# Fitting a nanobody to the helices of YcgZ

A phenylalanine projected from a helix of YcgZ, a two-component-system connector protein from Pantoea, and several side chains of a nanobody gathered around its ring. All structures and binding effects described here came from a structure prediction model, not from laboratory tests.

Target sequence: MHNSGNRKPADRFRNHYASDEAEARAFNMGTVVYELIDSGTVISRKSVCCKLLARLERCESPEEEHLYFRMIRSLFGRH

Starting nanobody: QVQLVESGGGLVQAGGSLRLSCAASGSVSRESLMGWYRQAPGKQRELVATILRSGIPHYADSVKGRFTISRDNAKNTVYLQMNSLKPEDTAVYYCRHTDLGRRRPESYWGQGTQVTVSS

The predicted pose of the binder on its target:
Amino acid sequence: MHNSGNRKPADRFRNHYASDEAEARAFNMGTVVYELIDSGTVISRKSVCCKLLARLERCESPEEEHLYFRMIRSLFGRH
Amino acid sequence: QVQLVESGGGLVQAGGSLRLSCAASGSVSRESLMGWYRQAPGKQRELVATILRSGIPHYADSVKGRFTISRDNAKNTVYLQMNSLKPEDTAVYYCRHTDLGRRRPESYWGQGTQVTVSS
Repeated sequence: MHNSGNRKPADRFRNHYASDEAEARAFNMGTVVYELIDSGTVISRKSVCCKLLARLERCESPEEEHLYFRMIRSLFGRH
Repeated sequence: QVQLVESGGGLVQAGGSLRLSCAASGSVSRESLMGWYRQAPGKQRELVATILRSGIPHYADSVKGRFTISRDNAKNTVYLQMNSLKPEDTAVYYCRHTDLGRRRPESYWGQGTQVTVSS
């Protein structure tokens, strides 16, 4: 009559990836800002975009590339 | 889904010029990153130039000052003006369109156009 165990929650990996992405975005945005400060460049949507576009050239994994795509996306407003 | 049609490739002597075009059609997003990549025989595909809908561009160091990327947003078309061509620019050039308007960005690729620069 009773079945053993329940299946794991279906959305756990989605929540985990969202948390990991937020931390990765914050870290990478911080390093972009420091690069701009170090070069004496005004911090703006344009200058941050320029840095992120440059990072796309040197991406070594699809995960890294997608992170930069999503960071660029966030600079244009809502999701 | 987005379809890309490239044109403008060909054979040219070193020092010459070519202009590549890539027209995007289908479910084209308001926010896109378009660009050009190239792949020479036996090498990995590499970024050449990209451009945001706003017009902000990026160039690989190897083409900076010689190549100019531009786009016509009304036609959803991206162009690559290639000047002062060198034999090392010989490659298949691929257009790429990345839809930045989605939560998980998706890229579409053209079939490629051959550029051959003879010495």

Numbering runs sequentially along each chain, without an antibody scheme. The ring belonged to target F69, met by binder L33 in the CDR1 loop and by R96, T98, L100 and P105 in CDR3. The binder's CDR2 covered a neighboring surface that included target L53, I72 and F76. Each candidate was made from, and compared with, the best design so far, called the template.

## CDR2 and the flanking loops

I56→G + G101→T left the nanobody a far weaker predicted binder. Binder I56 had rested against target K46, while G101 grazed target R73, and the candidate had no reliable pose. Either lost isoleucine packing or lost glycine flexibility could have been responsible.

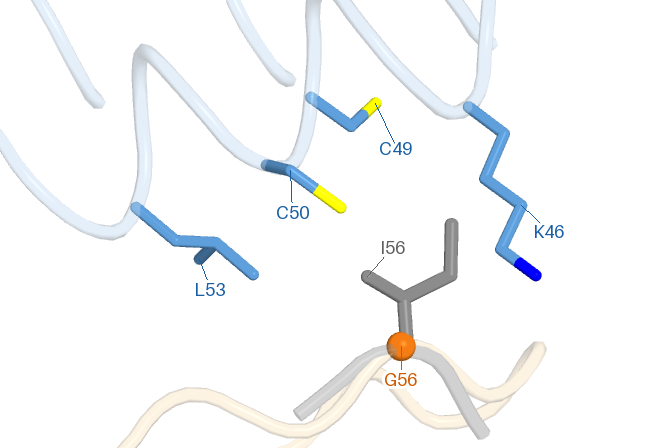
I56→G is laid onto the template's pose, with the old side chain gray, the new residue orange, and target K46, C49, C50 and L53 blue. Only one of the repeated predictions is pictured each time, with dashes for its possible hydrogen bonds; a bond that most other predictions lack is treated as absent in the text.

When L33→W + L52→F + H58→M was assessed, it was predicted to bind much less strongly than the template. The leucines had covered a hydrophobic patch including target L53, F69 and I72, and H58 had hydrogen-bonded to target E57. No dependable pose emerged, perhaps because the larger rings crowded that patch.

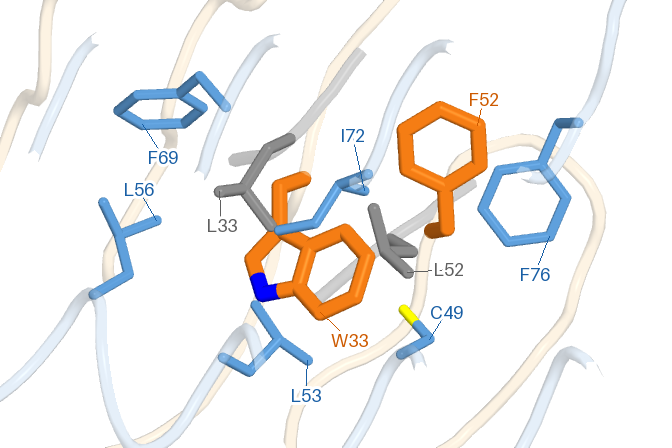
L52→F and L33→W are shown with target L53, F69, I72 and F76.

For the modelled complex, P57→S + R103→P was an affinity-enhancing change, and it became the template. Binder position 57 still only brushed target L53, but P103 gained a backbone hydrogen bond to target R70, and binder I56 added packing against target C49 and C50. Proline may have steadied CDR3, although neither edit was tested alone.

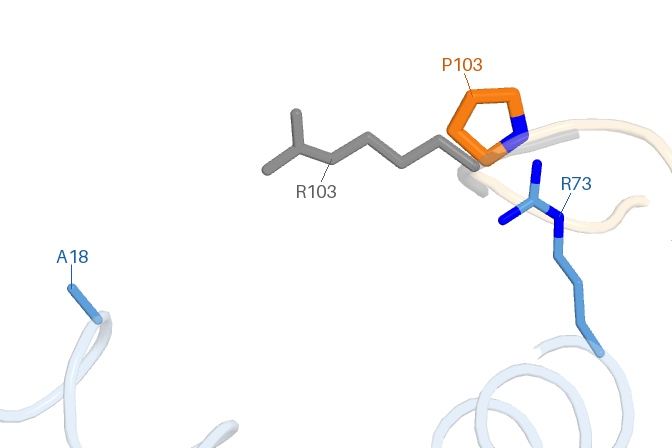
R103→P is shown with target A18 and R73.

## Around target F69 and R73

Carrying R30→W + R96→K, the binder was predicted to bind about like the template, which was retained. Previously without steady contact, position 30 now packed against target R73, F76 and R78. K96 kept the salt bridge to target E65, but it and binder L33 lost target F69, and binder I56 lost target C50. Gains and losses may have cancelled.

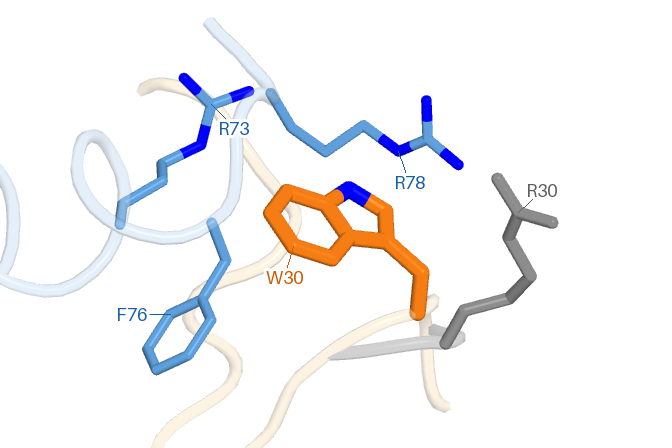
R30→W appears with target R73, F76 and R78.

Once L100→T + P105→L was introduced, predicted binding became far looser. Both original residues had packed against target F69, with P105 also reaching target R70. The candidate could not be placed confidently, possibly because threonine offered less nonpolar surface and leucine lacked proline's backbone restraint.

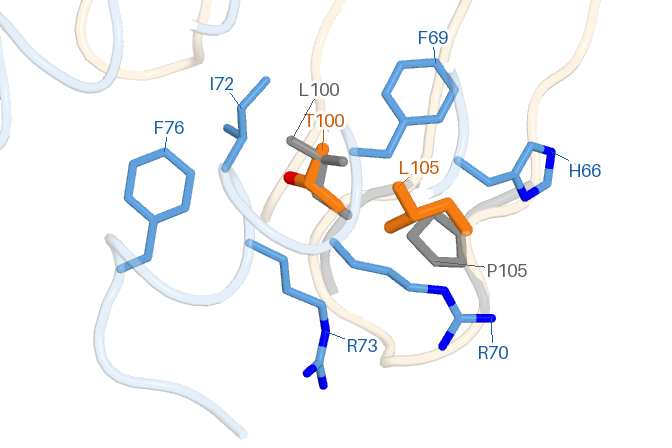
P105→L and L100→T are laid onto the template's pose beside target F69, R70 and R73.

L52→Q + L100→D made the nanobody a much weaker binder in the model. L52 had lain against target L53, I72 and F76, and L100 against target F69. No reliable pose remained, consistent with the cost of burying polar groups against nonpolar side chains.

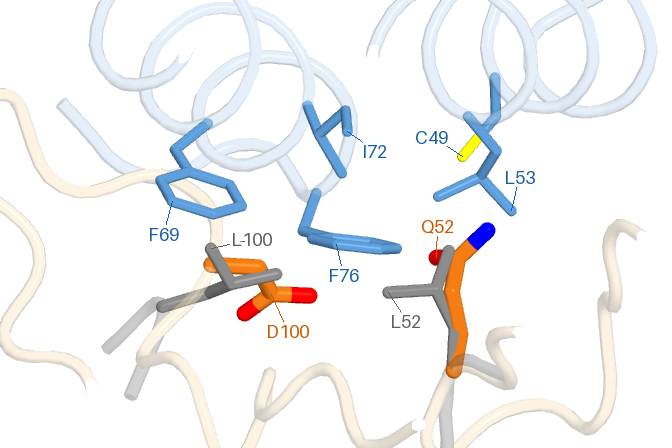
L100→D and L52→Q are overlaid on the template's pose near target L53, F69, I72 and F76.

Assessed against the target, H58→F + L100→M was predicted to bind far less strongly than the template. F58 still packed against target L53 and A54, but its ring could not hydrogen-bond to target E57. M100 touched target F69 and I72 but lost the backbone hydrogen bond to target R73. A new salt bridge from binder E31 to that arginine apparently did not compensate.

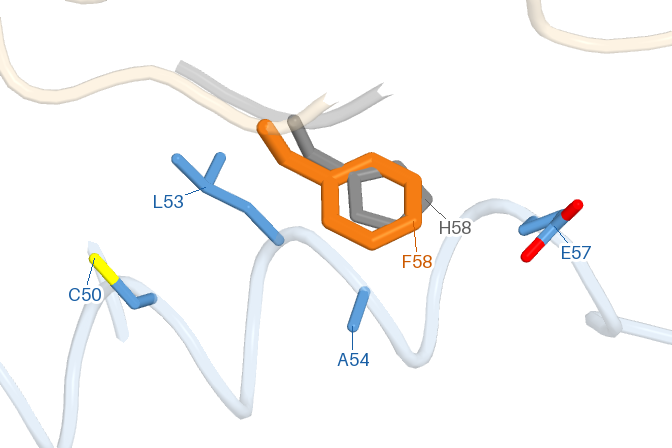
H58→F is shown with target C50, L53, A54 and E57.

## The rim and the CDR2 surface

In the computed complex, R30→S + S57→T + R104→P was a strongly affinity-reducing change, with no trustworthy pose. R30 had lacked steady contact, and the other two had only skimmed target L53 and R70, so the contacts did not explain the loss.

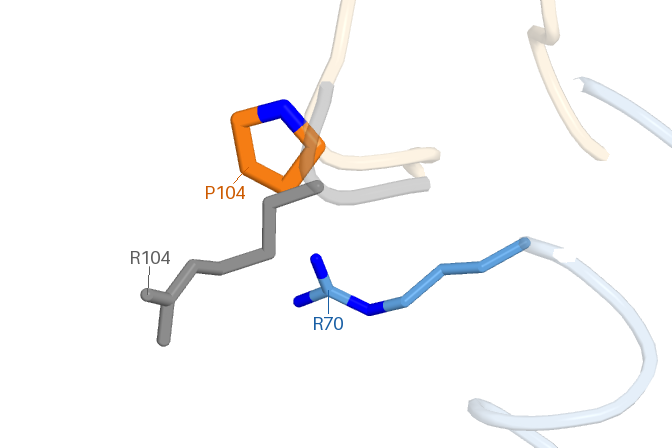
R104→P is laid onto the template's pose beside target R70.

Carrying L52→M + H58→V + R102→E, the binder was expected to bind far worse than the template. M52 exchanged target L53 for C49, and V58 packed against target C50 and L53 without histidine's hydrogen bond to target E57. E102 lost the backbone hydrogen bond to target R73, and binder I56 slipped off target C50. The missing hydrogen bonds plausibly contributed.

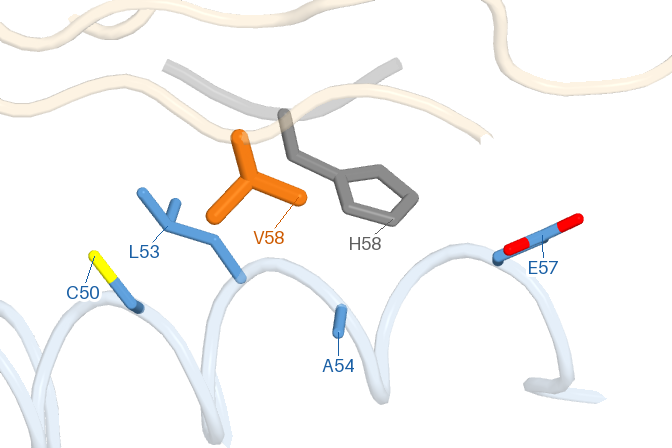
H58→V appears with target C50, L53, A54 and E57.

With R30→H + E31→F + S107→D in place, the modelled binder held the target much more loosely, in a different pose. Position 31 left target F76 for D20, E23 and A24, while H30 hydrogen-bonded to target E23 and position 107 lost its light touch on target F69. The new contacts thus came with a relocated binder.

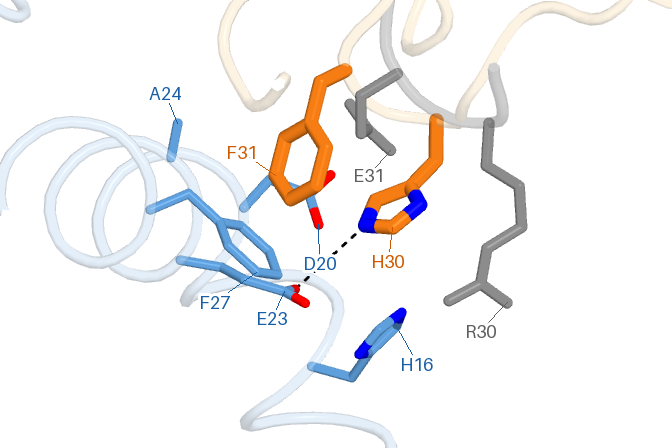
E31→F and R30→H appear with target D20, E23 and A24, with the template laid onto the new pose.

T50→H + S57→V + S107→V left a far weaker predicted binder. T50 and S57 had grazed target L53, and S107 target F69, but no replacement made steady contact. The pose shifted and binder L33 lost target F69, suggesting that peripheral residues helped position central ones.

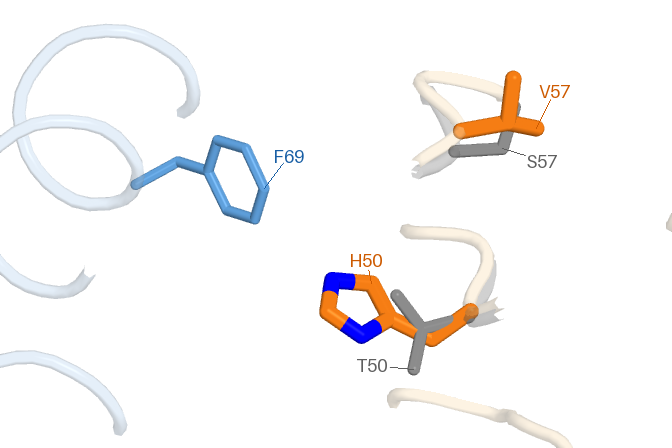
T50→H and S57→V appear with target F69, with the template laid onto the new pose.

## Packing along the target helices

When I56→V + P105→A was evaluated, it bound less strongly than the template in the model. V56 preserved the packing against target K46, C49 and C50, whereas A105 kept target F69 but lost R70. This pointed tentatively to the missing proline.

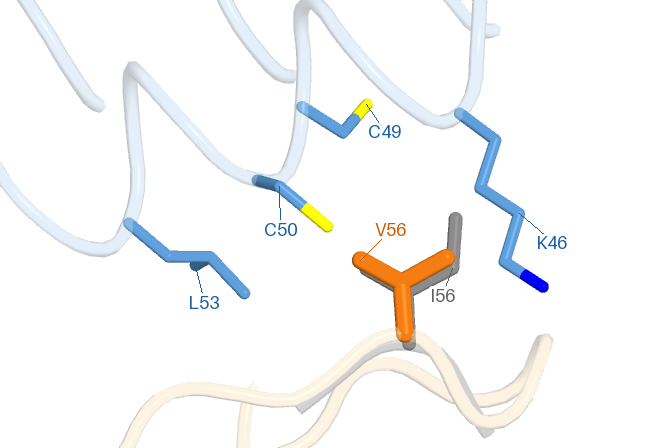
I56→V is shown with target K46, C49, C50 and L53.

For the complex, L33→D + R96→K sharply reduced predicted affinity and gave no reliable pose. L33 had packed between target L53 and F69, and R96 had paired with target E65. Because lysine had preserved that salt bridge in an earlier candidate, the likelier cause was aspartate's charge on a hydrophobic surface.

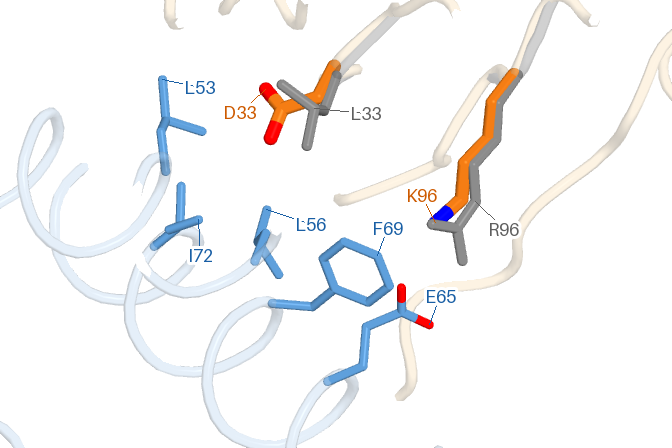
L33→D and R96→K are laid onto the template's pose near target L53, E65 and F69.

Carrying P103→G + R104→I, the binder was computed to bind much worse than the template. P103 had made a backbone hydrogen bond to target R70, which binder R104 merely brushed. The candidate's placement was uncertain, and glycine may have made the loop too flexible.

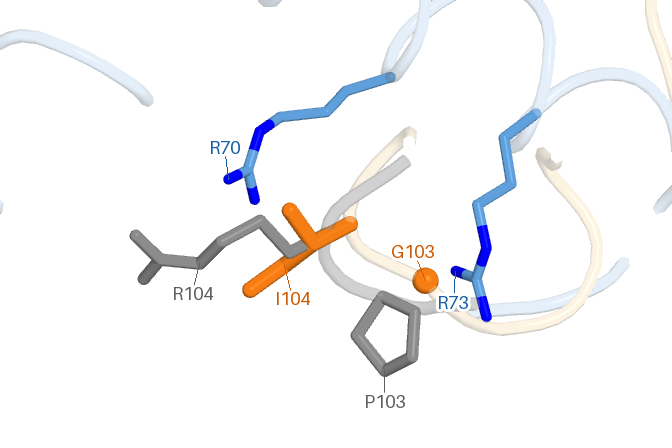
P103→G and R104→I are overlaid on the template's pose beside target R70 and R73.

Once T50→I + L52→F + G101→A was made, predicted binding loosened greatly and no convincing pose remained. T50 and G101 had made only glancing contacts, whereas L52 had nestled against target L53, I72 and F76. Phenylalanine again seemed too bulky there, although it was never tried alone.

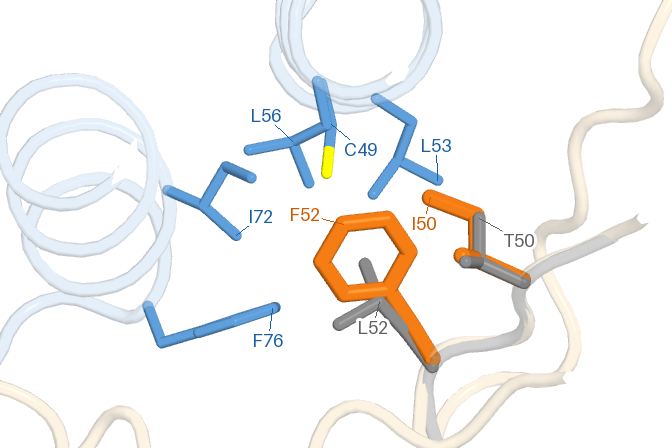
L52→F and T50→I are laid onto the template's pose near target L53, I72 and F76.

## The edge near target F76

E31→N + S54→D + R104→D left the nanobody a stronger predicted binder, and this candidate became the template. Position 31 eased from packing against target F76 to grazing it and target G77, while position 54, previously unengaged, took up packing on that ring. Position 104 brushed target H66 instead of R70, and binder L52 regained target C49. The added negative charge may have suited this arginine-rich region, although no new salt bridge appeared.

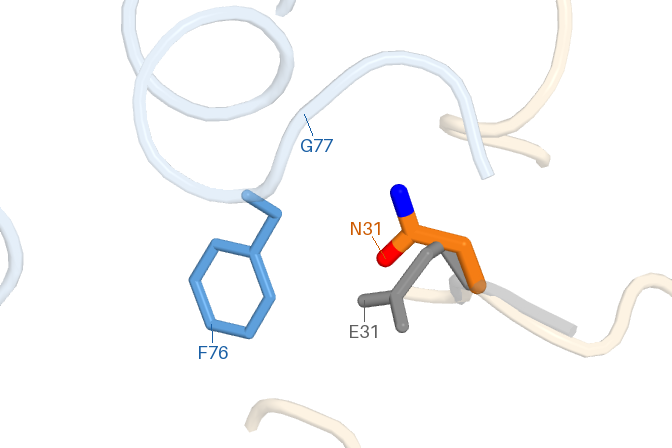
E31→N is shown with target F76 and G77.

On assessment, N31→L + L33→I + G101→R was predicted to bind far less strongly than the new template. The pose changed, with position 33 leaving target L53 and F69 for E63. L31 met target D20 and E23, and R101 formed a salt bridge with the latter. These contacts apparently could not replace the original hydrophobic fit.

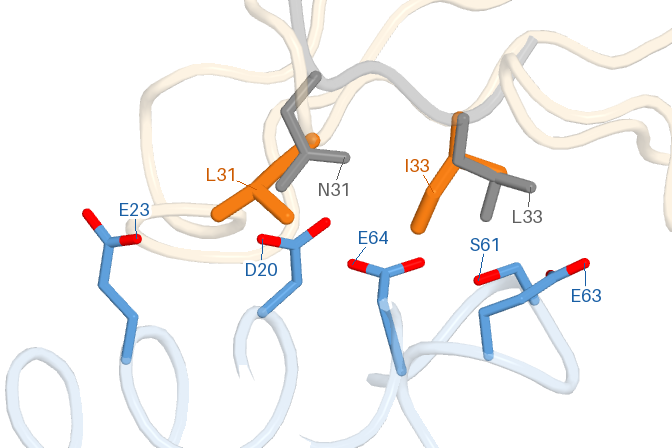
L33→I and N31→L appear with target D20, E23 and E63, with the template laid onto the new pose.

## CDR3 against target F69

In the model, H58→A + L100→Q was a severely affinity-reducing change, leaving no dependable pose. Alanine could not supply histidine's hydrogen bond to target E57, and glutamine put a polar amide where leucine had covered target F69. Either might have unsettled the complex.

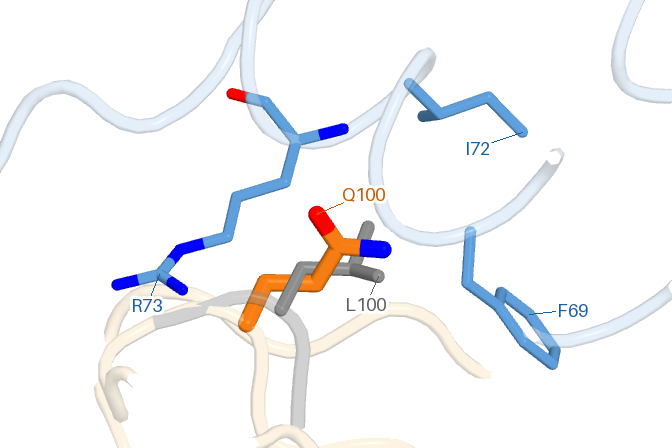
L100→Q is shown with target F69, I72 and R73.

Carrying L100→G + G101→V, the binder was predicted to bind far worse than the template and could not be placed reliably. Glycine removed the side chain that had met target F69, while branched valine may have strained the loop beside target R73.

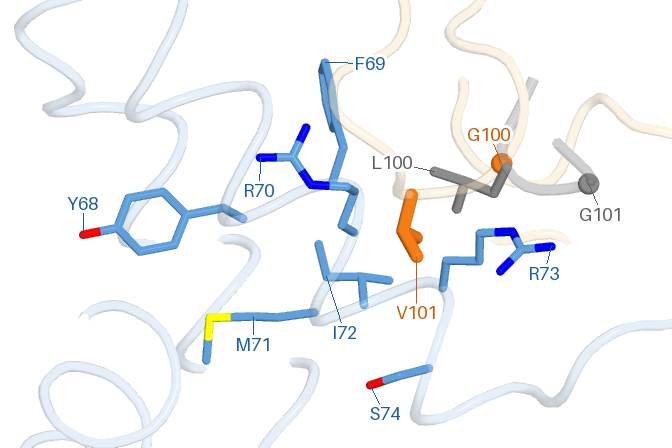
G101→V and L100→G are laid onto the template's pose near target F69, I72 and R73.

## The whole interface

The best design combined P57→S + R103→P with E31→N + S54→D + R104→D. It was predicted to bind far better than the starting nanobody, and its interface was modelled with moderate confidence.

Final nanobody: QVQLVESGGGLVQAGGSLRLSCAASGSVSRNSLMGWYRQAPGKQRELVATILRDGISHYADSVKGRFTISRDNAKNTVYLQMNSLKPEDTAVYYCRHTDLGRPDPESYWGQGTQVTVSS

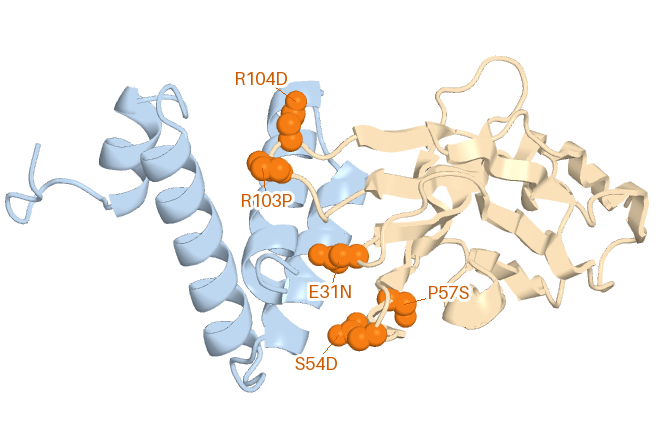
The final complex shows the target in pale blue and the binder in pale orange, with side chains that differ from the start as orange spheres.

The predictions favored medium-sized aliphatic side chains over the target's nonpolar center: binder L33 on target L53 and F69, binder L52 among target C49, L53, I72 and F76, and binder L100 on target F69. Binder T98 and P105 completed the packing around that ring, while binder I56 covered target K46, C49 and C50, and framework L47 met target L56 and E57.

Around this center, the favored designs kept binder H58 hydrogen-bonded to target E57, a positive charge at binder position 96 facing target E65, and backbone hydrogen bonds from binder L100 and R102 to target R73. Predicted gains came at the periphery, in combinations that included proline at binder position 103 and aspartates at 54 and 104.

Because edits always came in groups, preferences at single positions remained inferences. Within that limit, the predictions argued against polar or bulky aromatic replacements for the central leucines, against giving up binder H58 or the CDR3 prolines, and against adding a side chain at binder G101.